# Design review: a minibinder for a Bacteroidota response regulator receiver domain

The starting design is an 80-residue, mostly helical minibinder that lies across the helices and loops of a response regulator receiver domain protein from Bacteroidota. Every structure and effect described here rests on computational prediction of the interface, not on measurement.

Target sequence: MIKTFRVAIVDDDIIFRLIFSKMLESFPEISVQVQVFENGLEALNYFRLYQYEKDKLPDILFVDIDMPFLSGWELMDEMMQEGINFVLHIPVYILSSSTSTVDKQKIHNYVFINEYIEKPITKDRLFGYIKEYLSENH

Starting design: DLLSKKYTIRELKAYYELKVRMFPLFIKNIREDLKNNKDAKAIEKLLHRRLRMYKRRLKKARKYYKKDPNEMIPFGEMLQ

Computed backbone of the complex, before any changes:
Amino acid sequence: MIKTFRVAIVDDDIIFRLIFSKMLESFPEISVQVQVFENGLEALNYFRLYQYEKDKLPDILFVDIDMPFLSGWELMDEMMQEGINFVLHIPVYILSSSTSTVDKQKIHNYVFINEYIEKPITKDRLFGYIKEYLSENH
Amino acid sequence: DLLSKKYTIRELKAYYELKVRMFPLFIKNIREDLKNNKDAKAIEKLLHRRLRMYKRRLKKARKYYKKDPNEMIPFGEMLQ
């Protein structure tokens, strides 16, 4: 039995969010439901509201740190401070256009972050992360 | 209000420099990533339009930068 699989993206760019959604529409193995958030505050408010309703939470979370509104770093700081703990149990990926070693080292401040991914992410790489999740969570 | 959050001109210039650098790569990738997708041409057109917008905002940020890189302005001022 395959549950509805939910992938969330937090990114301030409406065009990138559209592309991200369009890539996942073509995922061949299962139907992927895409949650989009245009900034960290919108995401934080959603997670505050639904943190105890597992069927409303994402199975994978991608967070853009290039955002000017409640940055991806601030979002993760706020989730830790408020005890929004579902992120400890799912893959959380950072998306960034930066190749800075300083930014890459920041992921080590957050125990729940799986990987720093340099933008632009291709469809094949995105599918790879989802397939990896599915193979590990039968 | 997130649009009222202030940034230095230096930070805003860097943000728009990043966008202008990355959008050509998004445009390059979209042709393969959305190959055979019926919306691919429309999305590519939106990417070009967005890139022009970021170039305009970068030009604005560069003018402010010459005056005072450390001035703090609200993010919303750049959206005009």

Binder helix 1 makes the longest run of contacts. At one end, its Y15 and K19 meet an acidic target loop containing D12 and D13. Further along, binder F26 and I30 rest on target F16 and I19, respectively, and binder D33 reaches the backbone of target K123. Binder helix 2 covers target I15, L18, I19 and K22, while binder L2, Y7 and F75 gather around the target loop bearing P68 and F69.

Variant 1. F23Q, in helix 1, is predicted to bind far worse than the starting design. Binder F23 lies against target D13, and with glutamine there the complex has no reliable modelled arrangement. The ring may provide packing that this version of the interface needs, so the starting design remains the current lead.

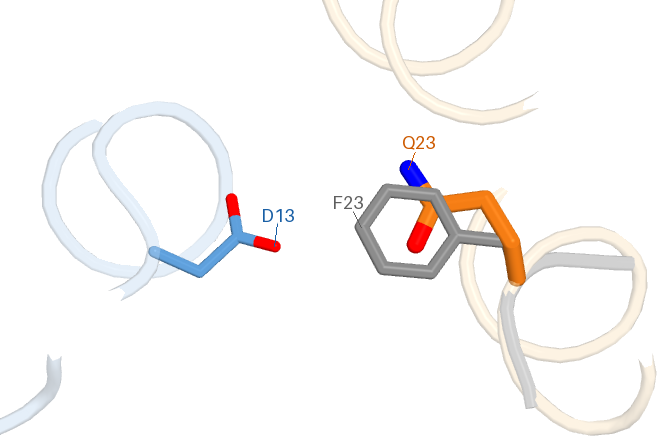
F23Q is overlaid on the earlier pose beside target D13, with the old side chain in gray, the new one in orange and the target residue in blue. Each close-up shows one of several predicted models, with close polar atoms joined by dashes; the text follows the consensus of the predictions, so the two can differ.

Variant 2. The helix 1 swap F26Y is expected to enhance affinity. The binder's phenylalanine sits against target F16, K119 and P120. Tyrosine keeps the packing with F16 and P120 and forms a hydrogen bond to K119. The gain probably comes from a hydroxyl that finds a polar partner while the ring goes on covering nonpolar surface. F26Y is carried forward into the current lead.

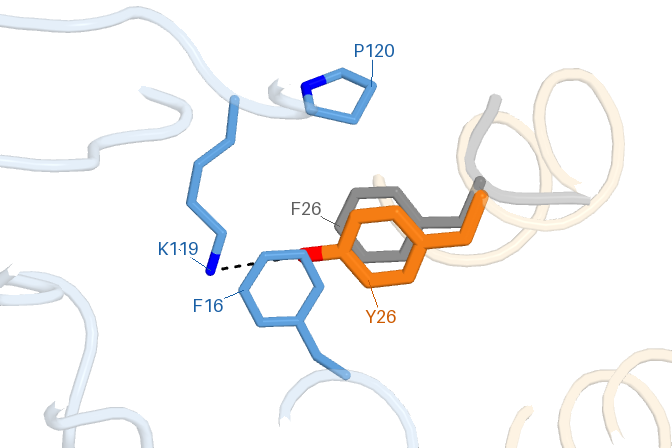
F26Y is shown with target F16, K119 and P120.

Variant 3. I30T, also in helix 1, gives a poorer predicted binder and is dropped. Binder I30 rests on target I19, which the smaller, more polar threonine only grazes. The backbone of binder D33 gains a hydrogen bond to target K123, but this apparently does not repay the lost hydrophobic contact.

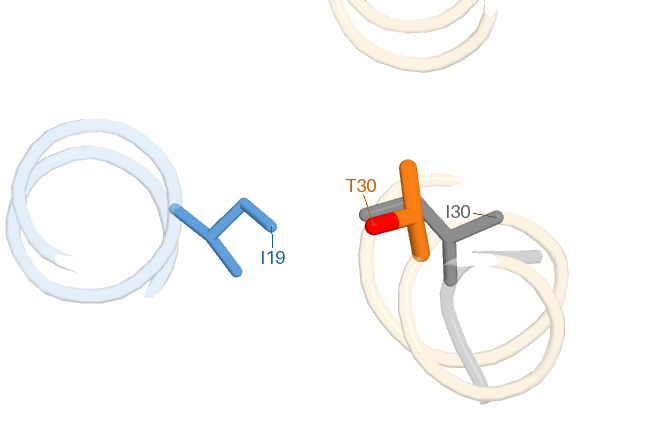
I30T appears beside target I19.

Variant 4. Together, the loop swaps L3W and N37H are predicted to destabilize the complex greatly. In the current lead, binder L3 has no consistent target contact, and binder N37 only brushes target K22 and E25. The variant cannot be placed with confidence. These sparse contacts do not explain the loss, and neither swap can be singled out.

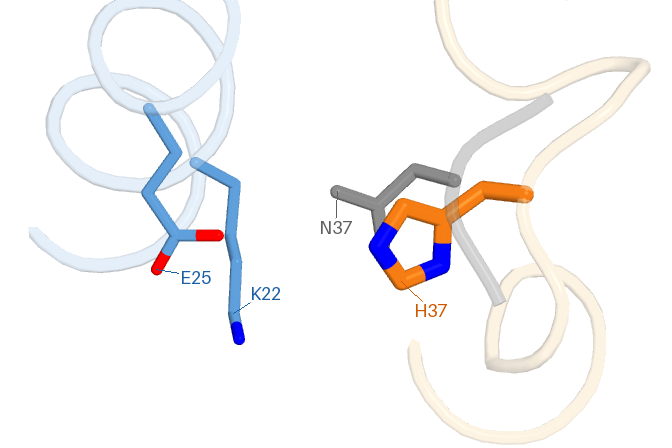
N37H is overlaid on the earlier pose near target K22 and E25.

Variant 5. With I43K in helix 2, the design is predicted to bind much worse. Binder I43 lies on target L18 and I19, part of a nonpolar helix face, and the lysine variant has no dependable pose. A likely cause is the cost of putting a charged group against those aliphatic side chains.

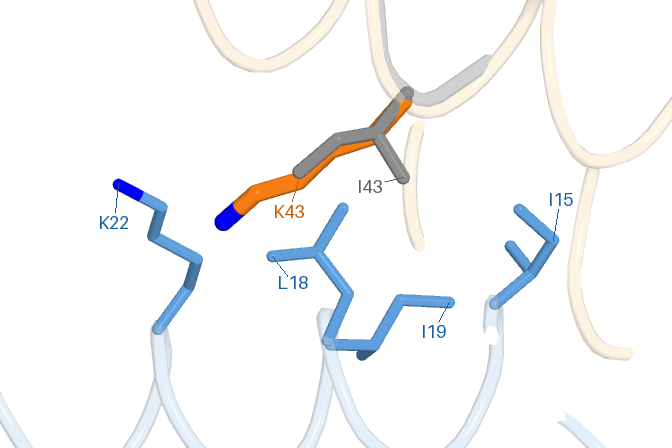
I43K is overlaid on the earlier pose with target I15, L18, I19 and K22.

Variant 6. Pairing L34F with F75I is expected to reduce affinity sharply. Binder L34, in the loop after helix 1, contacts target K22 and M23, while binder F75, in helix 3, covers target P68 and F69. The variant's placement is uncertain. Both swaps keep hydrophobic character, which suggests that size or shape matters at one site or both.

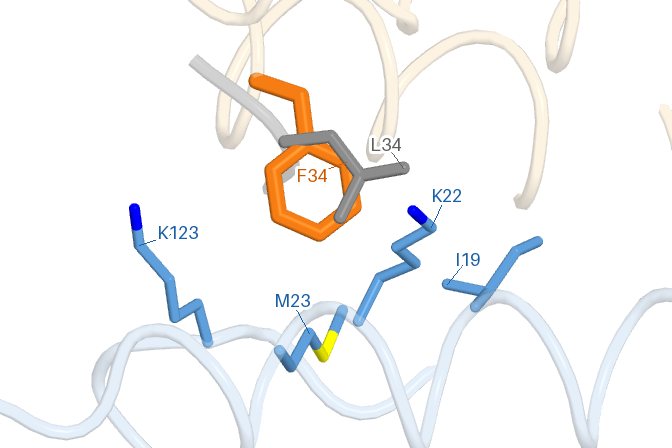
L34F is shown among target I19, K22, M23 and K123.

Variant 7. D33G, at the end of helix 1, makes a far poorer predicted binder. Binder D33 fits against target M23, T122 and K123 and hydrogen-bonds to the K123 backbone. No clear binding mode emerges with glycine, which removes the side chain and may also loosen the end of the helix.

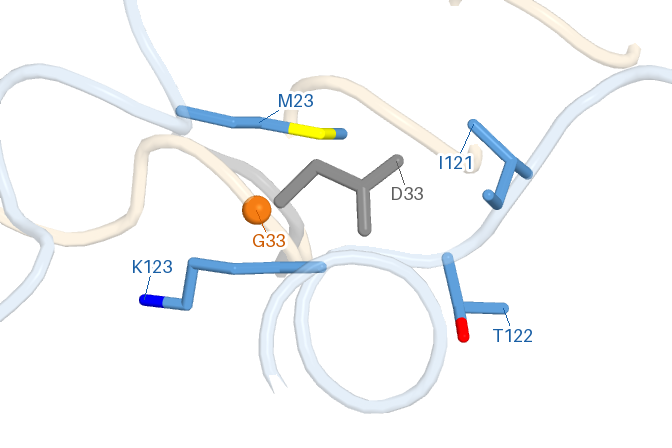
D33G is shown with target M23, I121, T122 and K123.

Variant 8. At the same position, D33Q is predicted to bind far worse than the current lead. The pose is too uncertain to show whether glutamine keeps aspartate's hold on the backbone of target K123. Glutamine can form hydrogen bonds but is longer and uncharged, so in this sequence background the short carboxylate may be the easier fit.

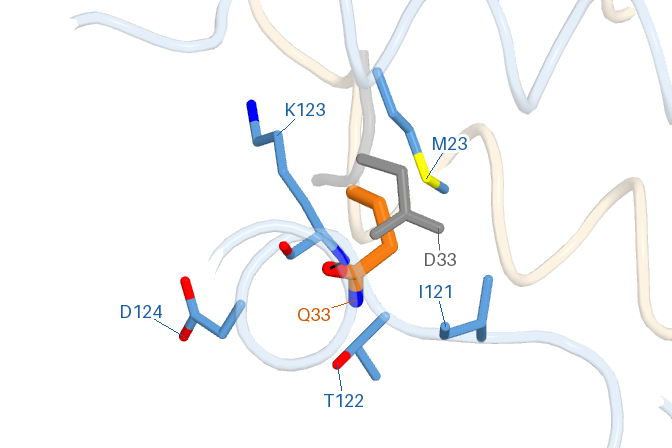
D33Q appears with target M23, I121, T122, K123 and D124.

Variant 9. Y15D, in helix 1, is predicted to destabilize the complex severely. Binder Y15 hydrogen-bonds to target D12 and leans on target P68, whereas the variant finds no convincing position. Aspartate lacks the ring and would bring a negative charge toward target D12, and either change could account for the loss.

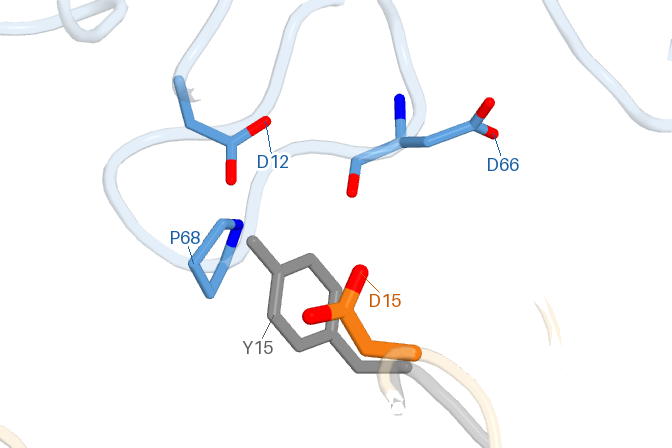
Y15D is overlaid on the earlier pose beside target D12, D66 and P68.

Variant 10. L2K, in the binder's N-terminal loop, is expected to reduce affinity by a wide margin. In the current lead, binder L2 rests on target F69. The lysine variant yields no trustworthy structure, but the result suggests that this aromatic ring favors a nonpolar neighbor, even one so near the end of the chain.

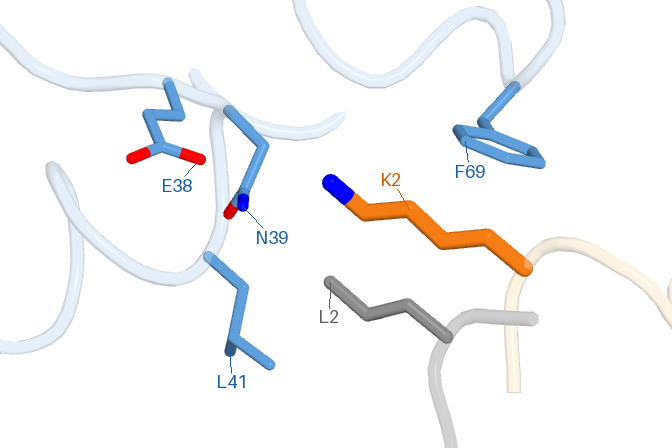
L2K is shown near target E38, N39, L41 and F69.

Variant 11. The loop swap L34Q produces a much poorer predicted binder. Binder L34 nestles against target K22 and M23, and the variant's contacts cannot be assigned reliably. Glutamine is of broadly similar size, so its polarity is the likelier problem beside a methionine and the aliphatic stem of a lysine.

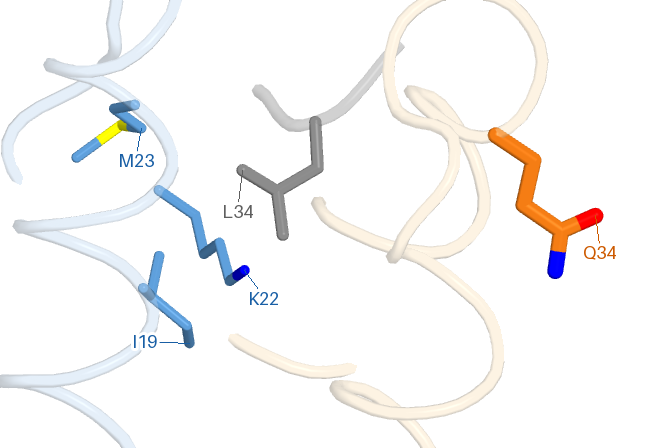
L34Q is overlaid on the earlier pose with target I19, K22 and M23.

Variant 12. L18Q, in helix 1, leaves predicted binding about the same. Binder L18 touches target D66. Glutamine hydrogen-bonds to target D66 and S97 and packs against the serine, while binder M22 gains contact with target P120. The site accepts a polar side chain, though the new bonds may only offset the cost of displacing water. The swap is not kept.

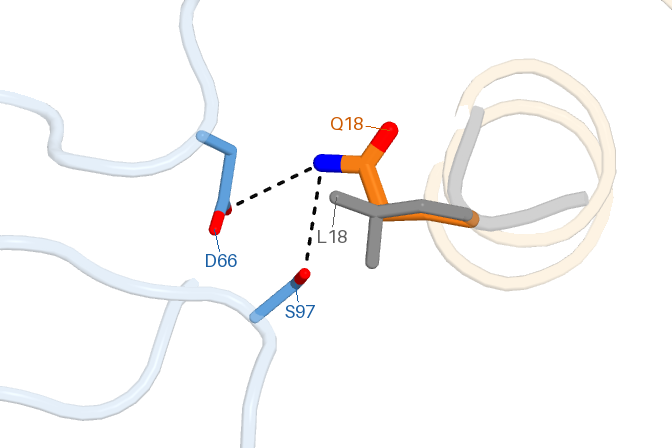
L18Q is shown with target D66 and S97.

Variant 13. Combined, L2K and R21A are predicted to bind far worse. They replace the binder leucine that covers target F69 and a helix 1 arginine that only skims target S97, and no firm pose results. L2K alone causes a large predicted loss, so it could explain this one. R21A does not rescue it, and its own effect is unknown.

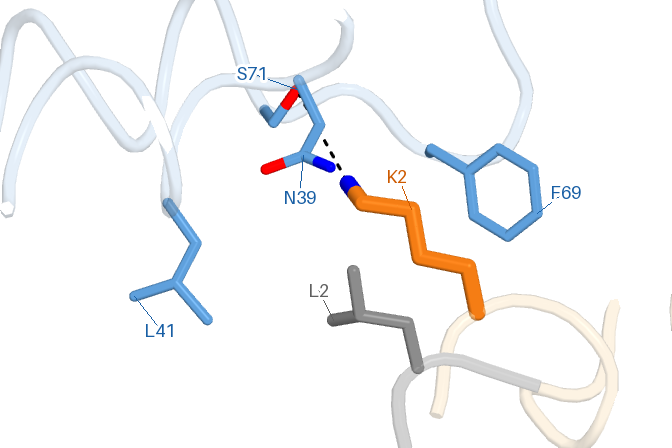
L2K appears with target N39, L41, F69 and S71.

Variant 14. With L25R in helix 1, expected affinity is essentially unchanged. Arginine preserves the leucine's contact with target P120 and adds a salt bridge to target E118. Its long stem seems to substitute for leucine, while the ion pair may be too exposed to water to add much. The current lead still carries only F26Y.

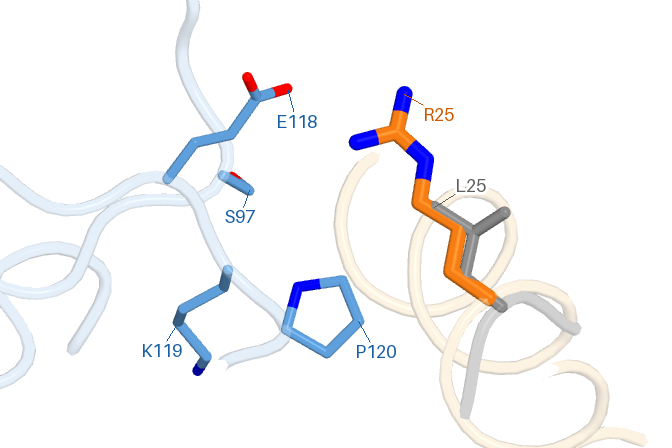
L25R is shown with target S97, E118, K119 and P120.

Variant 15. L47A, in helix 2, is predicted to stabilize the complex greatly. Binder L47 contacts target I15 and I19, whereas alanine reaches only I15. Elsewhere, binder K5 and Y7 gain hydrogen bonds to the backbone of target F69, and K5 also packs against that residue. Binder I43 loses contact with target I19, and binder Y54 loses its hydrogen bond to target D13. Such scattered changes suggest that the smaller side chain lets the binder settle differently across the whole site. L47A joins F26Y in the current lead.

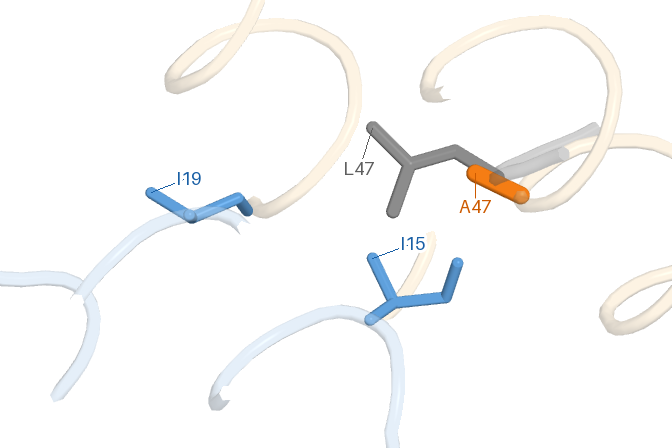
L47A is shown beside target I15 and I19.

Variant 16. The pair D33Q and D39Y is predicted to bind about as well as the current lead. Binder Q33 keeps the packing with target M23 and T122 and the bond to the target K123 backbone. It no longer packs against K123, but its own backbone bonds to that residue. In helix 2, binder Y39 still touches target K22, without the aspartate's salt bridge. Binder Y26 and N29 lose their respective contacts with target P120 and I19. The contrast with variant 8 could reflect L47A, D39Y or both. Neither new swap is kept.

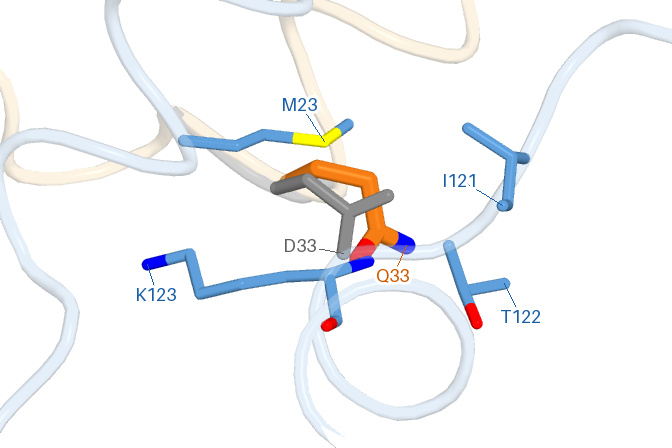
D33Q is shown with target M23, I121, T122 and K123.

Variant 17. R50S, in helix 2, makes no appreciable difference to expected affinity. Binder R50 stretches over target I14 and I15, while serine scarcely reaches I15. That packing appears to contribute little, and the current lead retains arginine.

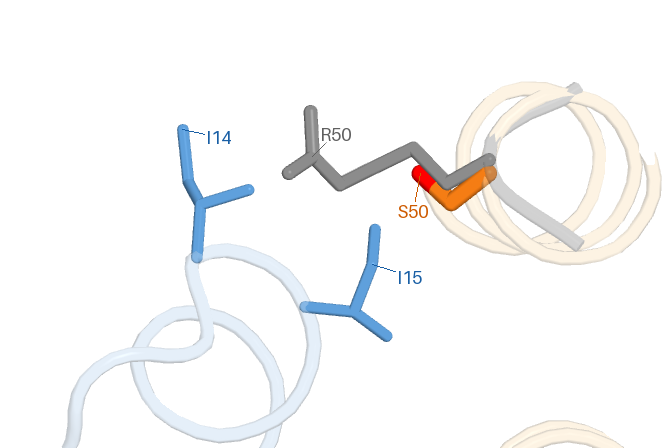
R50S appears beside target I14 and I15.

Variant 18. Together, the helix 1 swaps L18R and F23Q give a better predicted binder. Binder L18 packs against target D66 and S97, and arginine gives up the serine contact but adds a salt bridge to D66. Binder F23 lies on target D13 and I15, and glutamine instead hydrogen-bonds to D13, which binder Y26 now also touches. Polar partners plausibly suit these acidic loops, but neither swap can take the credit alone. F23Q by itself fares very poorly in variant 1, so its effect seems to depend on L18R, F26Y, L47A or some combination. Both swaps are kept.

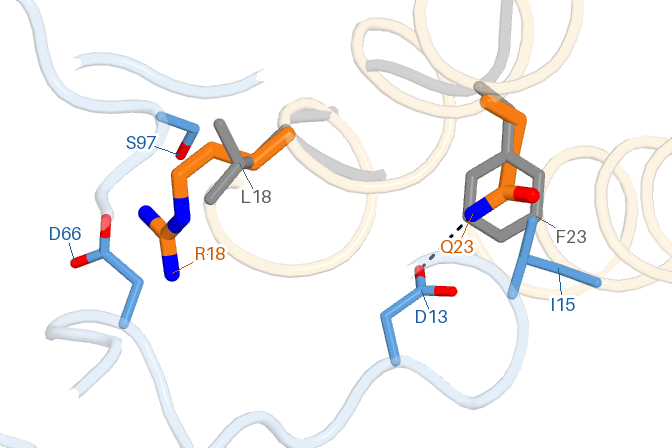
L18R and F23Q are shown with target D13, I15, D66 and S97.

The best design overall is variant 18, which carries L18R, F23Q, F26Y and L47A. It is predicted to bind far better than the starting design, and its interface is modelled with confidence.

Final design: DLLSKKYTIRELKAYYERKVRMQPLYIKNIREDLKNNKDAKAIEKLAHRRLRMYKRRLKKARKYYKKDPNEMIPFGEMLQ

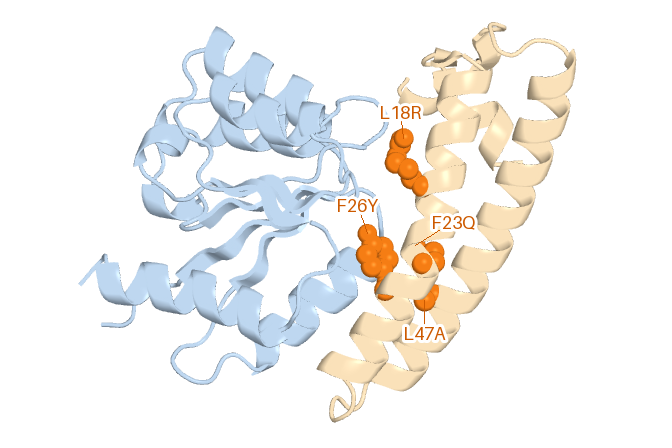
The whole final complex is shown with the target in pale blue, the binder in pale orange and the side chains that differ from the start as orange spheres.

The predictions favor a binder that covers the target's I15, L18, I19 and M23 with nonpolar side chains of suitable size. Here that means isoleucine at binder positions 30 and 43, leucine at 34 and a small alanine at 47. Next to that patch, they favor tyrosine at binder position 26, with its ring on target F16 and P120 and a hydrogen bond to target K119. Aspartate is the safest choice at binder position 33, facing the backbone of target K123, since glutamine is tolerated in only one of the backgrounds tried.

At the target's acidic loops, the favored partners are hydrogen-bond donors and positive charges: binder Y15 and K19 at target D12, and binder R18 and Q23, taken together, at target D66 and D13. Target F69 is best served by a nonpolar contact from binder L2, accompanied in the best design by bonds from binder K5 and Y7 to its backbone. Binder positions 25 and 50 allow more freedom.

The predictions argue against polar or charged replacements at binder positions 2, 30, 34 and 43, aspartate at 15, glycine at 33, the bulk of leucine at 47, and F23Q made alone in the starting design. An added hydrogen bond or salt bridge does not always improve predicted binding, so each is best judged along with the packing around it.